Mutations in a nanobody against a DUF6879 domain-containing protein

Target, a DUF6879 domain-containing protein from Actinomycetes: MRDLLNHAHGTQLTSAEYRADFGDRFWNAGPDGFWKIERRQTFQEPRDESWRAFNTGDWPTALRLIEEQRPDLEAEGRRLAEENIDAFRVRVVELPLTPYLAWELHLLRLVAETADQVRVIGPETAQPFEPLPELVLLGADVTYEVLYDDEGIAAGAARYIDRELTAACRQSLRQMFATGEDIQTFFEREVAPLPPPVG

Starting nanobody, numbered sequentially along the chain: EVQLVESGGGLVQAGGSLRLFCAASGFTSSNGWRAWLRQAPGKRREWVALIIHGGNILYADSVKDRFTISRDNAKNTVSLQMNSLKPEDTAIYFCARSIEYAFRLWGQGTQVTVSS

Computed backbone of the complex, before any changes:
Amino acid sequence: MRDLLNHAHGTQLTSAEYRADFGDRFWNAGPDGFWKIERRQTFQEPRDESWRAFNTGDWPTALRLIEEQRPDLEAEGRRLAEENIDAFRVRVVELPLTPYLAWELHLLRLVAETADQVRVIGPETAQPFEPLPELVLLGADVTYEVLYDDEGIAAGAARYIDRELTAACRQSLRQMFATGEDIQTFFEREVAPLPPPVG
Amino acid sequence: EVQLVESGGGLVQAGGSLRLFCAASGFTSSNGWRAWLRQAPGKRREWVALIIHGGNILYADSVKDRFTISRDNAKNTVSLQMNSLKPEDTAIYFCARSIEYAFRLWGQGTQVTVSS
């Protein structure tokens, strides 16, 4: 998928600019909806309270802070339904789970219960599409590549306003999603039995 | 239920000031973004100012150096100080919250009208 982006002209956005641009566009996504893929097995989330608790070894607090997001996520799910916007996520997961993924999958399970459709794929399913950028697709013509610094902290995005690029990316994500496992099933098998991760 | 309630709007002459307030209830998480957006007649709703927990502040170019966003975590409120108001600032102003990606919640808004 990287090759598709190499032939397109992107606009660099800071993290705050990305959030603002995405927010301005999201509720007009229309029938093509929202798509996201995450390929990396770990990130750093210093601005996330739950991640900080996980990272310092306070697993009960990390889980509680994730659950405290439920009212917000339920409200988001109701708004998606009201606006008739479908939201899809593909998470590439390698086994054994990294500590980050053991934490993140608790949040993604909650997201799937409340708002988005979330499926897990293995690296073998992802292989025909490698190298995979971290992508967010919005509506018919917006592609974001989410960028990360050397420490793995989110550092803005490259935005592409390109209908053909976005359609090609969405088709690839749709193919991966179609083969993916529902996150609730994956979670019960691979995550729920694990001892607290060491962050 | 998560609720956001805007207040502090009104009629003001050009060059004047107003302070908007956003009271929030129904959530305990301090994660995510808080924002002010506005919608002028016949236009799309557009962001004005953003603030994240412990983080960055961003203003739209049209309001930079005139507006100031601030957050009071203890009261779960966000405010927008608007100085040097212009007729083009006339709009309904909404506060919003986002955790994952979109500004998904906003209240009924508060009308700001700037007369020349």

Every structure and binding outcome described here is computed, not measured.

(1) H53P/G54V, in CDR2, comes out ahead of the starting design in the prediction and becomes the incumbent. Binder P53, like the histidine before it, only grazes the target. G54 had no lasting contact, whereas V54 rests against target R52. The added nonpolar contact may help, as may a stiffer loop, but the mutations are not tested separately.

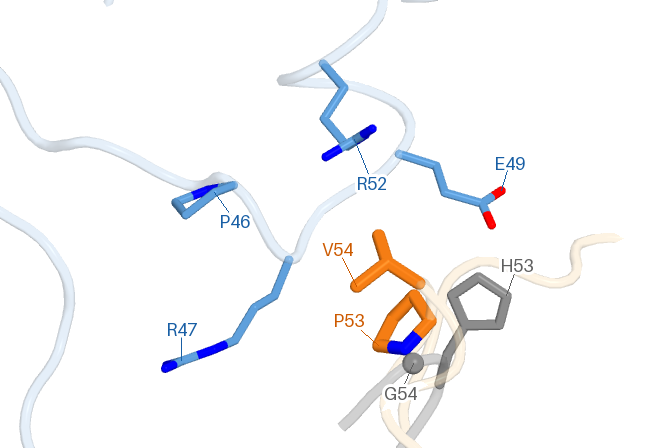
H53P/G54V near target R47, E49 and R52, with old side chains in gray, new ones in orange and target residues in blue. Dashes in these pictures mark polar contacts in a single prediction; the text goes by what most predictions agree on, which may be fewer bonds.

(2) F103L, in CDR3, is far less likely to bind than the incumbent, by the model. Binder F103 lay against target R19 and shared a backbone hydrogen bond with it, while leucine merely brushes target W27. The salt bridge from binder R44 to target D24 also disappears. In this version of the loop, the smaller side chain seems unable to hold the position beside R19.

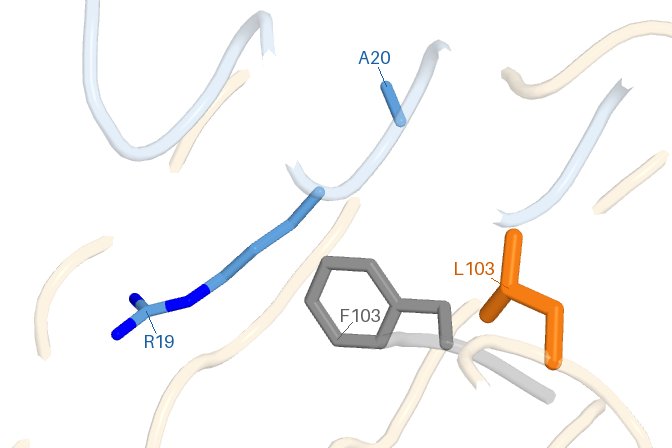
F103L with target R19 and A20.

(3) Y101G comes out ahead in the prediction and joins the incumbent. The CDR3 tyrosine contacted target F22, F34 and R89 and hydrogen-bonded to R89. Glycine only skims target Y18, R19 and F22, although binder F103 now reaches target A20. The contacts do not explain the gain; possibly the ring was awkward to accommodate, or glycine lets the loop bend more favorably.

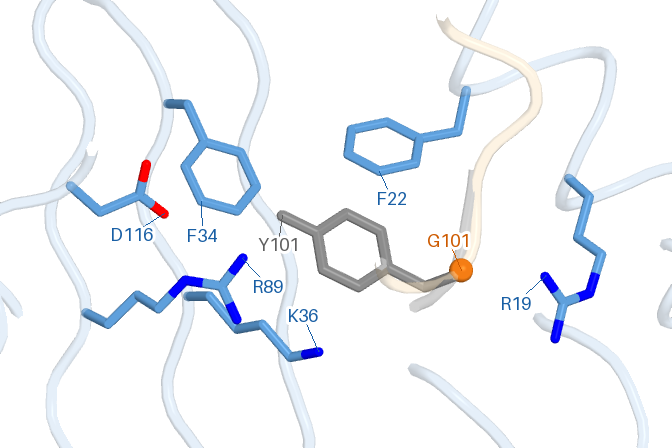
Y101G with target R19, F22, F34 and R89.

(4) L50R falls far behind the incumbent in the prediction, and the model cannot place the mutant reliably. Binder L50, in CDR2, sat against A16 on a target helix. Alanine offers a charged side chain no partner, and target R19 is nearby, so arginine is probably a poor fit in both size and charge.

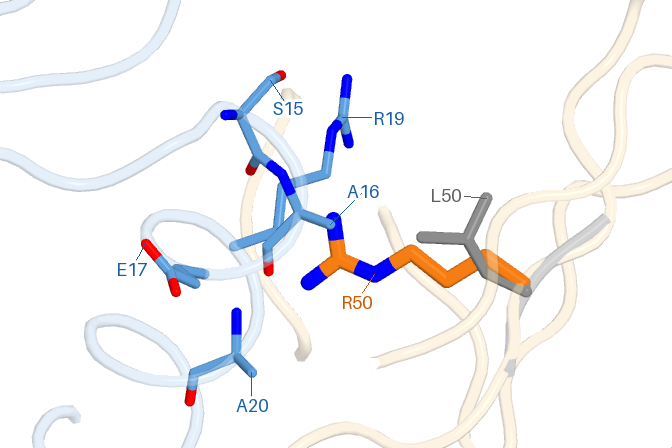
L50R laid onto the earlier design's pose, with target A16, E17, R19 and A20.

(5) E100R/A102E/F103L is more likely to bind, by the model, and all three CDR3 mutations are carried forward. Binder E100 had a salt bridge with target R89, whereas R100 just grazes target L107. Binder E102 takes over the bridge to R89, forms another with target K36, and extends alanine's contact with target F22 to F34. Position 102 may be the better place for an acid facing these basic strand residues, despite nearby target D116, though no mutation is isolated. Binder L103 now keeps the contact with target R19, so its effect appears to depend on the surrounding loop.

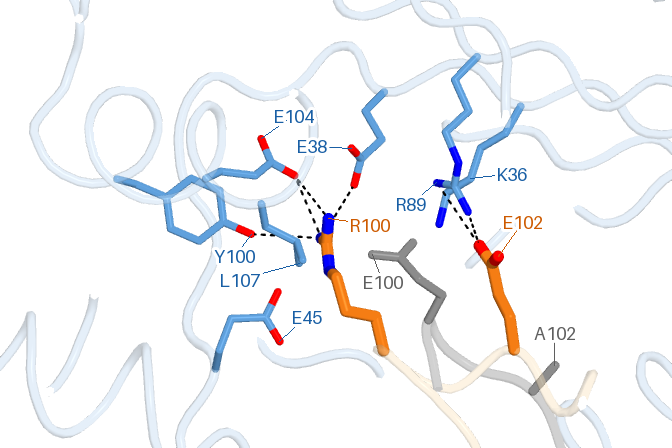
E100R and A102E with target K36, R89 and L107.

(6) W33D/L58Y comes out behind in the prediction and is not kept. In CDR1, binder W33 lay against target R19 and R47, while aspartate forms a salt bridge with R19 alone. In CDR2, Y58 gains a contact with target A16 that leucine lacked. Binder L105 also leaves target A75 and E76. A broad ring may serve the arginines better than a short acid, although the tyrosine could share the blame.

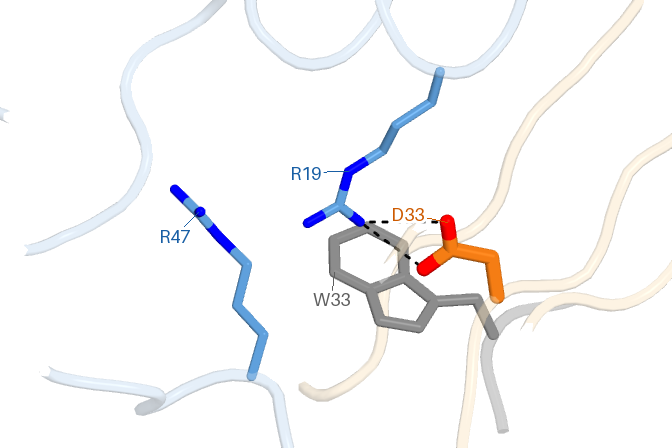
W33D with target R19 and R47.

(7) With G32V/L58Y/I99P, the prediction is about level with the incumbent, which stays. Binder V32, in CDR1, lightly touches target D72, which glycine did not, and position 58 remains without a stable contact. In CDR3, P99 preserves isoleucine's contacts with target Q69 and D72 and adds L73. Tolerance of L58Y here points tentatively to W33D as the cost in mutant 6.

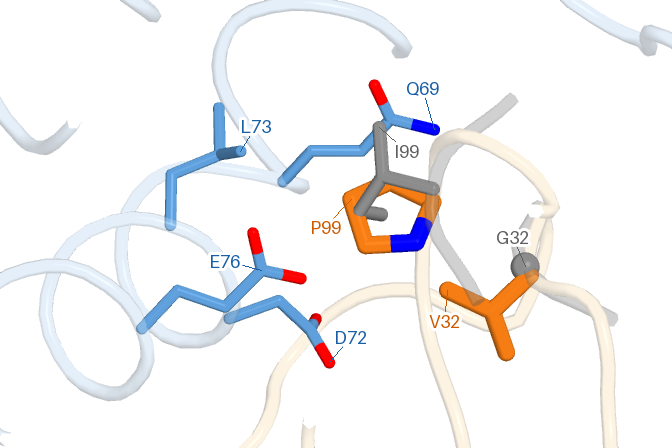
I99P and G32V with target Q69, D72, L73 and E76.

(8) By the model, I52D is much less likely to bind than the incumbent. Binder I52, in CDR2, rested against R47 in a target loop. Aspartate hardly reaches that arginine and forms no salt bridge, and binder V54 loses its contact with R47 too. The site seems to need nonpolar bulk along the arginine side chain more than an opposite charge.

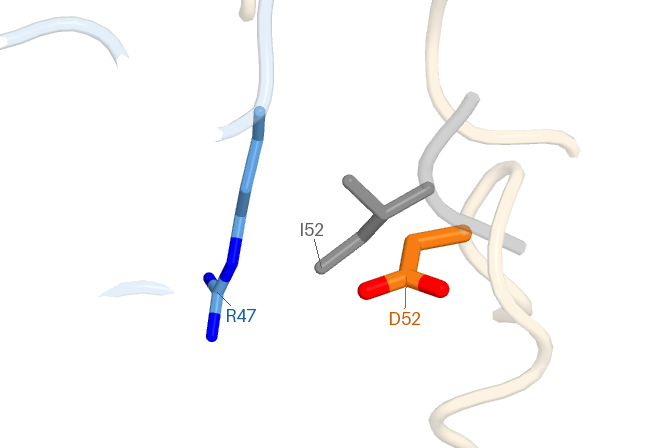
I52D with target R47.

(9) S30K/N56L/R104Y comes out far behind in the prediction, with no dependable binding pose. Binder S30 (CDR1) only brushed target E49, and N56 (CDR2) had no persistent contact. Binder R104 (CDR3), however, contacted target F26, made a backbone hydrogen bond to W27 and formed salt bridges with E76 and D116. Losing its charge is the likeliest cause, although the mutations are not separated.

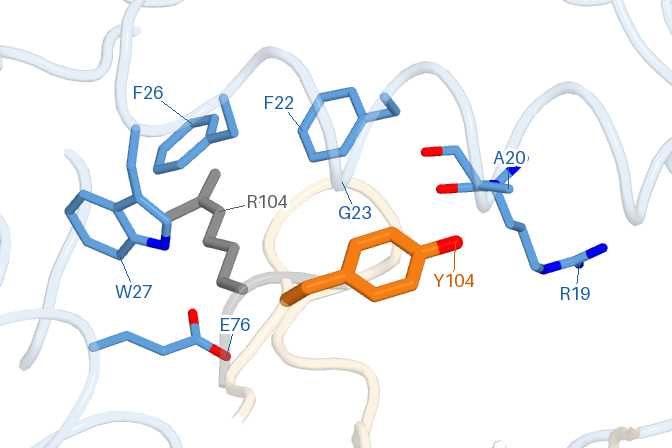
R104Y laid onto the earlier design's pose, with target F22, F26, W27 and E76.

(10) N31S/V54R is also far less likely to bind, by the model, which finds no convincing placement for it. Binder N31, in CDR1, hydrogen-bonded to target D48 and the backbone of E49, and binder V54 lay against target R47 and R52. Serine may be too short for those bonds, while arginine at 54 would bring a positive charge beside the target's arginines. Either could contribute.

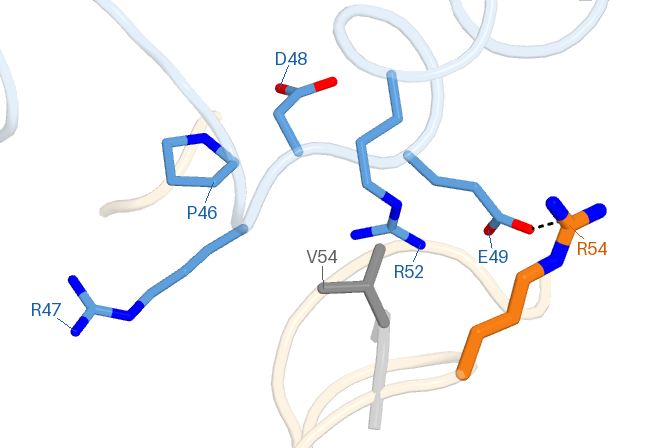
V54R with target R47, D48, E49 and R52.

(11) The prediction puts F27I/V54G far behind the incumbent. In CDR1, binder F27 rested on target E68, whereas isoleucine only skims target P71. Restoring glycine at binder position 54 removes the contacts with target R47 and R52, and binder N31 loses its hydrogen bond to target D48. This fits a useful role for valine, but F27I may also be costly.

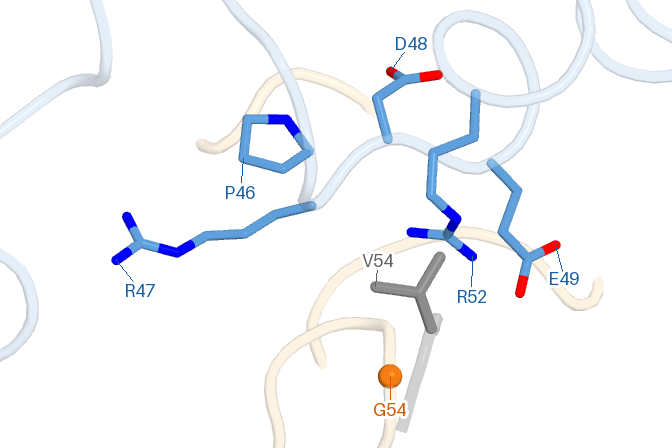
V54G with target R47, D48, E49 and R52.

(12) N31W alone makes binding much less likely, by the model. Tryptophan contacts target E49, L65 and Q69 but makes neither of asparagine's hydrogen bonds, to target D48 and the E49 backbone. Binder S29 and I99 both lose touch with target Q69. A small amide evidently suits this polar spot better than a large ring, which may push its neighbors away.

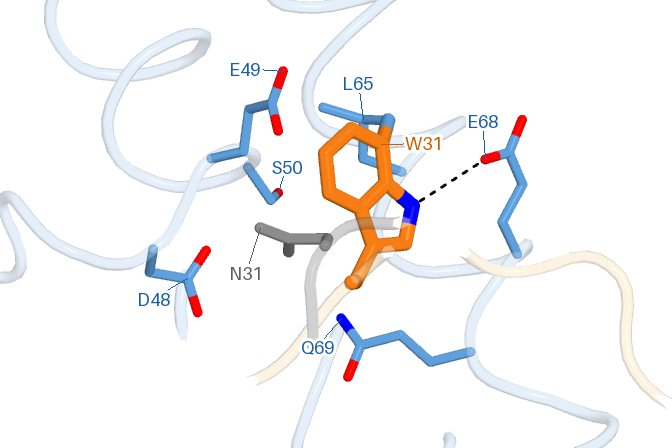
N31W with target D48, E49, L65 and Q69.

(13) V54I/I99V/L105V comes out far behind in the prediction, although each mutation is conservative. Binder I54 only grazes target R47 and R52, which valine contacted more closely. In CDR3, V99 keeps target D72 but loses Q69, and V105 gives up leucine's contacts with D72, A75 and E76 on the same helix. The shorter CDR3 side chains may simply lack the reach, but the costs cannot be apportioned.

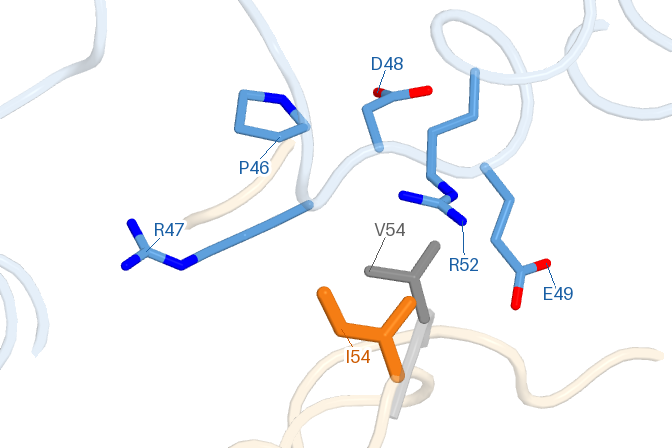
V54I with target P46, R47 and R52.

(14) R104L is far less likely to bind than the incumbent, by the model. Binder L104 keeps the backbone hydrogen bond to target W27 and touches G23, but the contact with target F26 and the salt bridges with E76 and D116 are gone. This single mutation suggests that a nonpolar side chain cannot replace arginine's charge and length.

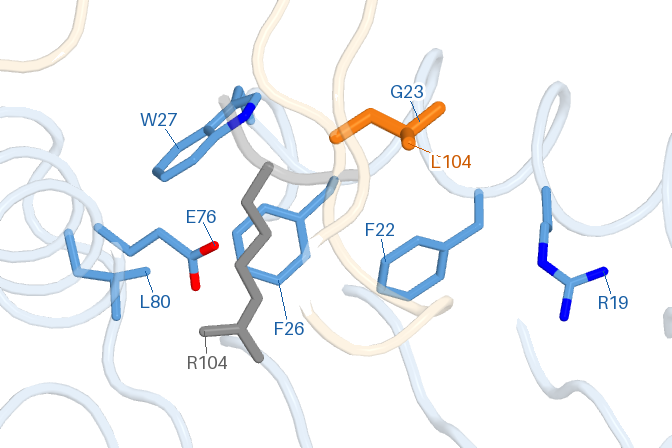
R104L with target G23, F26, W27 and E76.

(15) R104S likewise trails by a wide margin in the prediction, and its position on the target is uncertain. Serine is polar but short and neutral, so it could neither cover target F26 nor form salt bridges with target E76 and D116 as binder R104 does. Polarity alone appears insufficient.

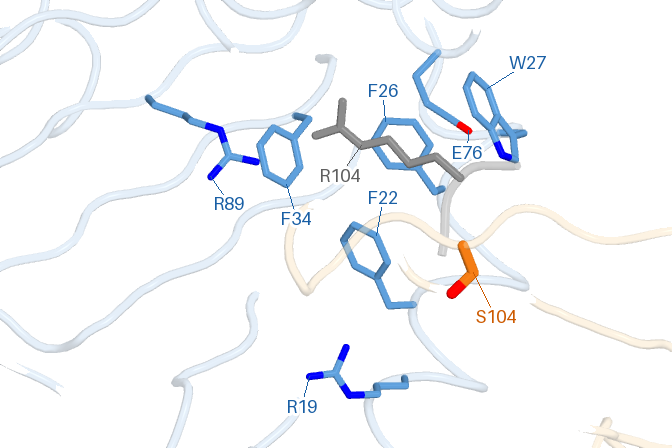
R104S with target F26, W27, E76 and R89.

(16) N31S/R100I comes out behind in the prediction. Binder S31 still touches target E49 but lacks asparagine's hydrogen bonds. Binder I100 settles against target L107 and V111, where arginine had only a glancing contact with L107, and the salt bridge from binder R97 to target D72 is lost. The new hydrophobic contacts apparently do not offset the polar losses. The milder outcome hints that V54R added to the cost in mutant 10.

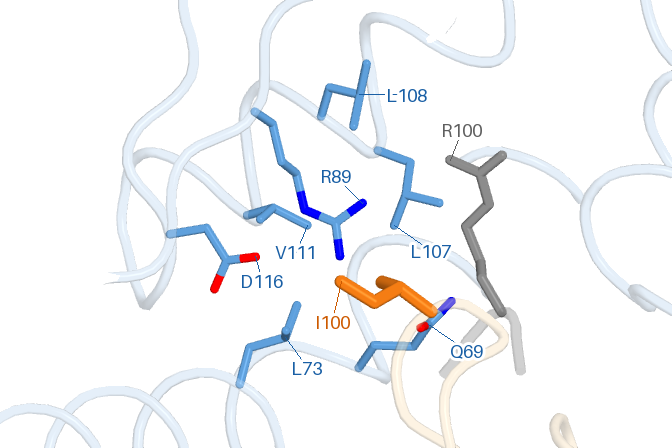
R100I with target L107, L108 and V111.

(17) By the model, N31K/L50W/L103F is much less likely to bind. Despite the acidic surroundings, binder K31 scarcely meets target E49 and loses asparagine's hydrogen bonds. Binder W50 touches target R19 as well as A16, and F103 contacts target R19 as leucine did. The loss at position 31 agrees with the other mutants there, although crowding by tryptophan cannot be excluded.

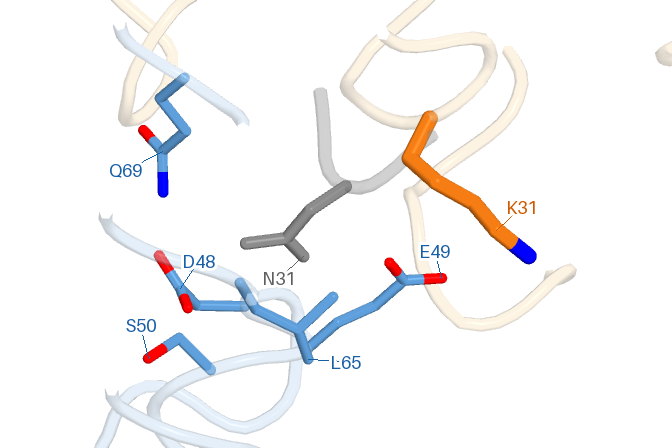
N31K with target D48, E49 and Q69.

(18) L50M/R104K comes out behind in the prediction, leaving the incumbent in place. Binder M50 keeps target A16 and adds A20. Binder K104 contacts target F22, F26 and W27 and retains the salt bridge with E76, but not the one with D116. The setback is smaller than with neutral residues at 104, suggesting that positive charge matters and that arginine's broader head spans the acids better. L50M may also contribute.

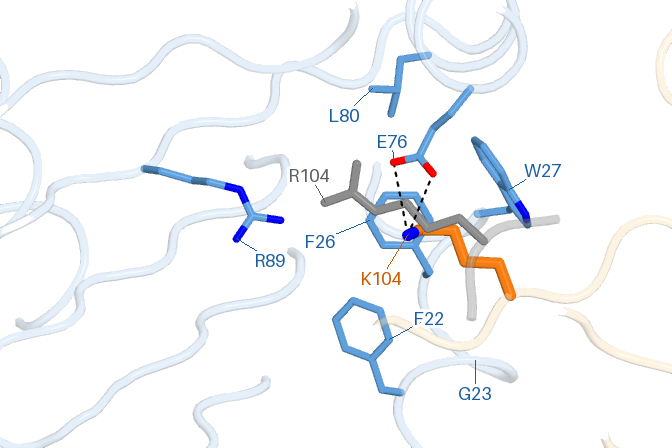
R104K with target F22, F26, W27 and E76.

The best design overall is mutant 5, carrying H53P/G54V/E100R/Y101G/A102E/F103L. It comes out far ahead of the start in the prediction, and its interface is modelled with confidence.

Final nanobody: EVQLVESGGGLVQAGGSLRLFCAASGFTSSNGWRAWLRQAPGKRREWVALIIPVGNILYADSVKDRFTISRDNAKNTVSLQMNSLKPEDTAIYFCARSIRGELRLWGQGTQVTVSS

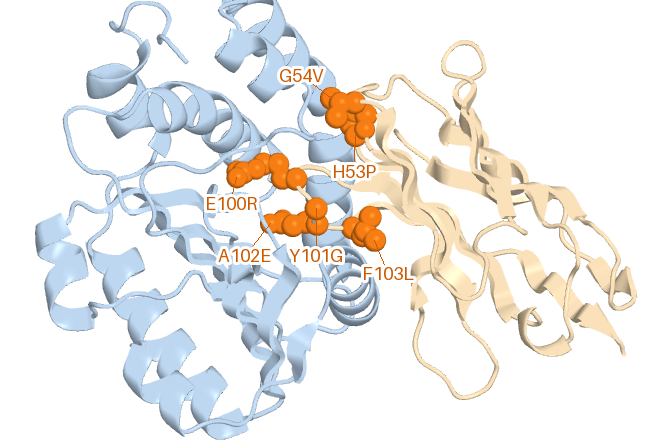
The final complex, with the target in pale blue, the binder in pale orange and side chains that differ from the start as orange spheres.

Against this target, the predictions favor a CDR3 with precisely placed charges. The clearest preference is for arginine at binder position 104, lying against target F26 and bridging E76 and D116. The best design pairs it with an acid at 102, facing target K36 and R89, and glycine in place of tyrosine at 101. Binder R97, I99 and L105 line the target helix around D72, while framework R44 and R45 pair with target D24, though the arginines at 44, 45 and 97 are never varied.

In CDR1, the predictions favor asparagine at binder position 31 for hydrogen bonds to target D48 and E49 and, less certainly, tryptophan at 33 against target R19 and R47. In CDR2 they favor moderately sized nonpolar residues: leucine at 50 against target A16, isoleucine at 52 against R47, and valine at 54 against R47 and R52.

The predictions disfavor neutral residues at binder position 104, bulk at 31, charge at 50 or 52 and, tentatively, shorter side chains at 99 and 105. An opposite charge near a target arginine is no guarantee of better predicted binding when it replaces a close nonpolar contact.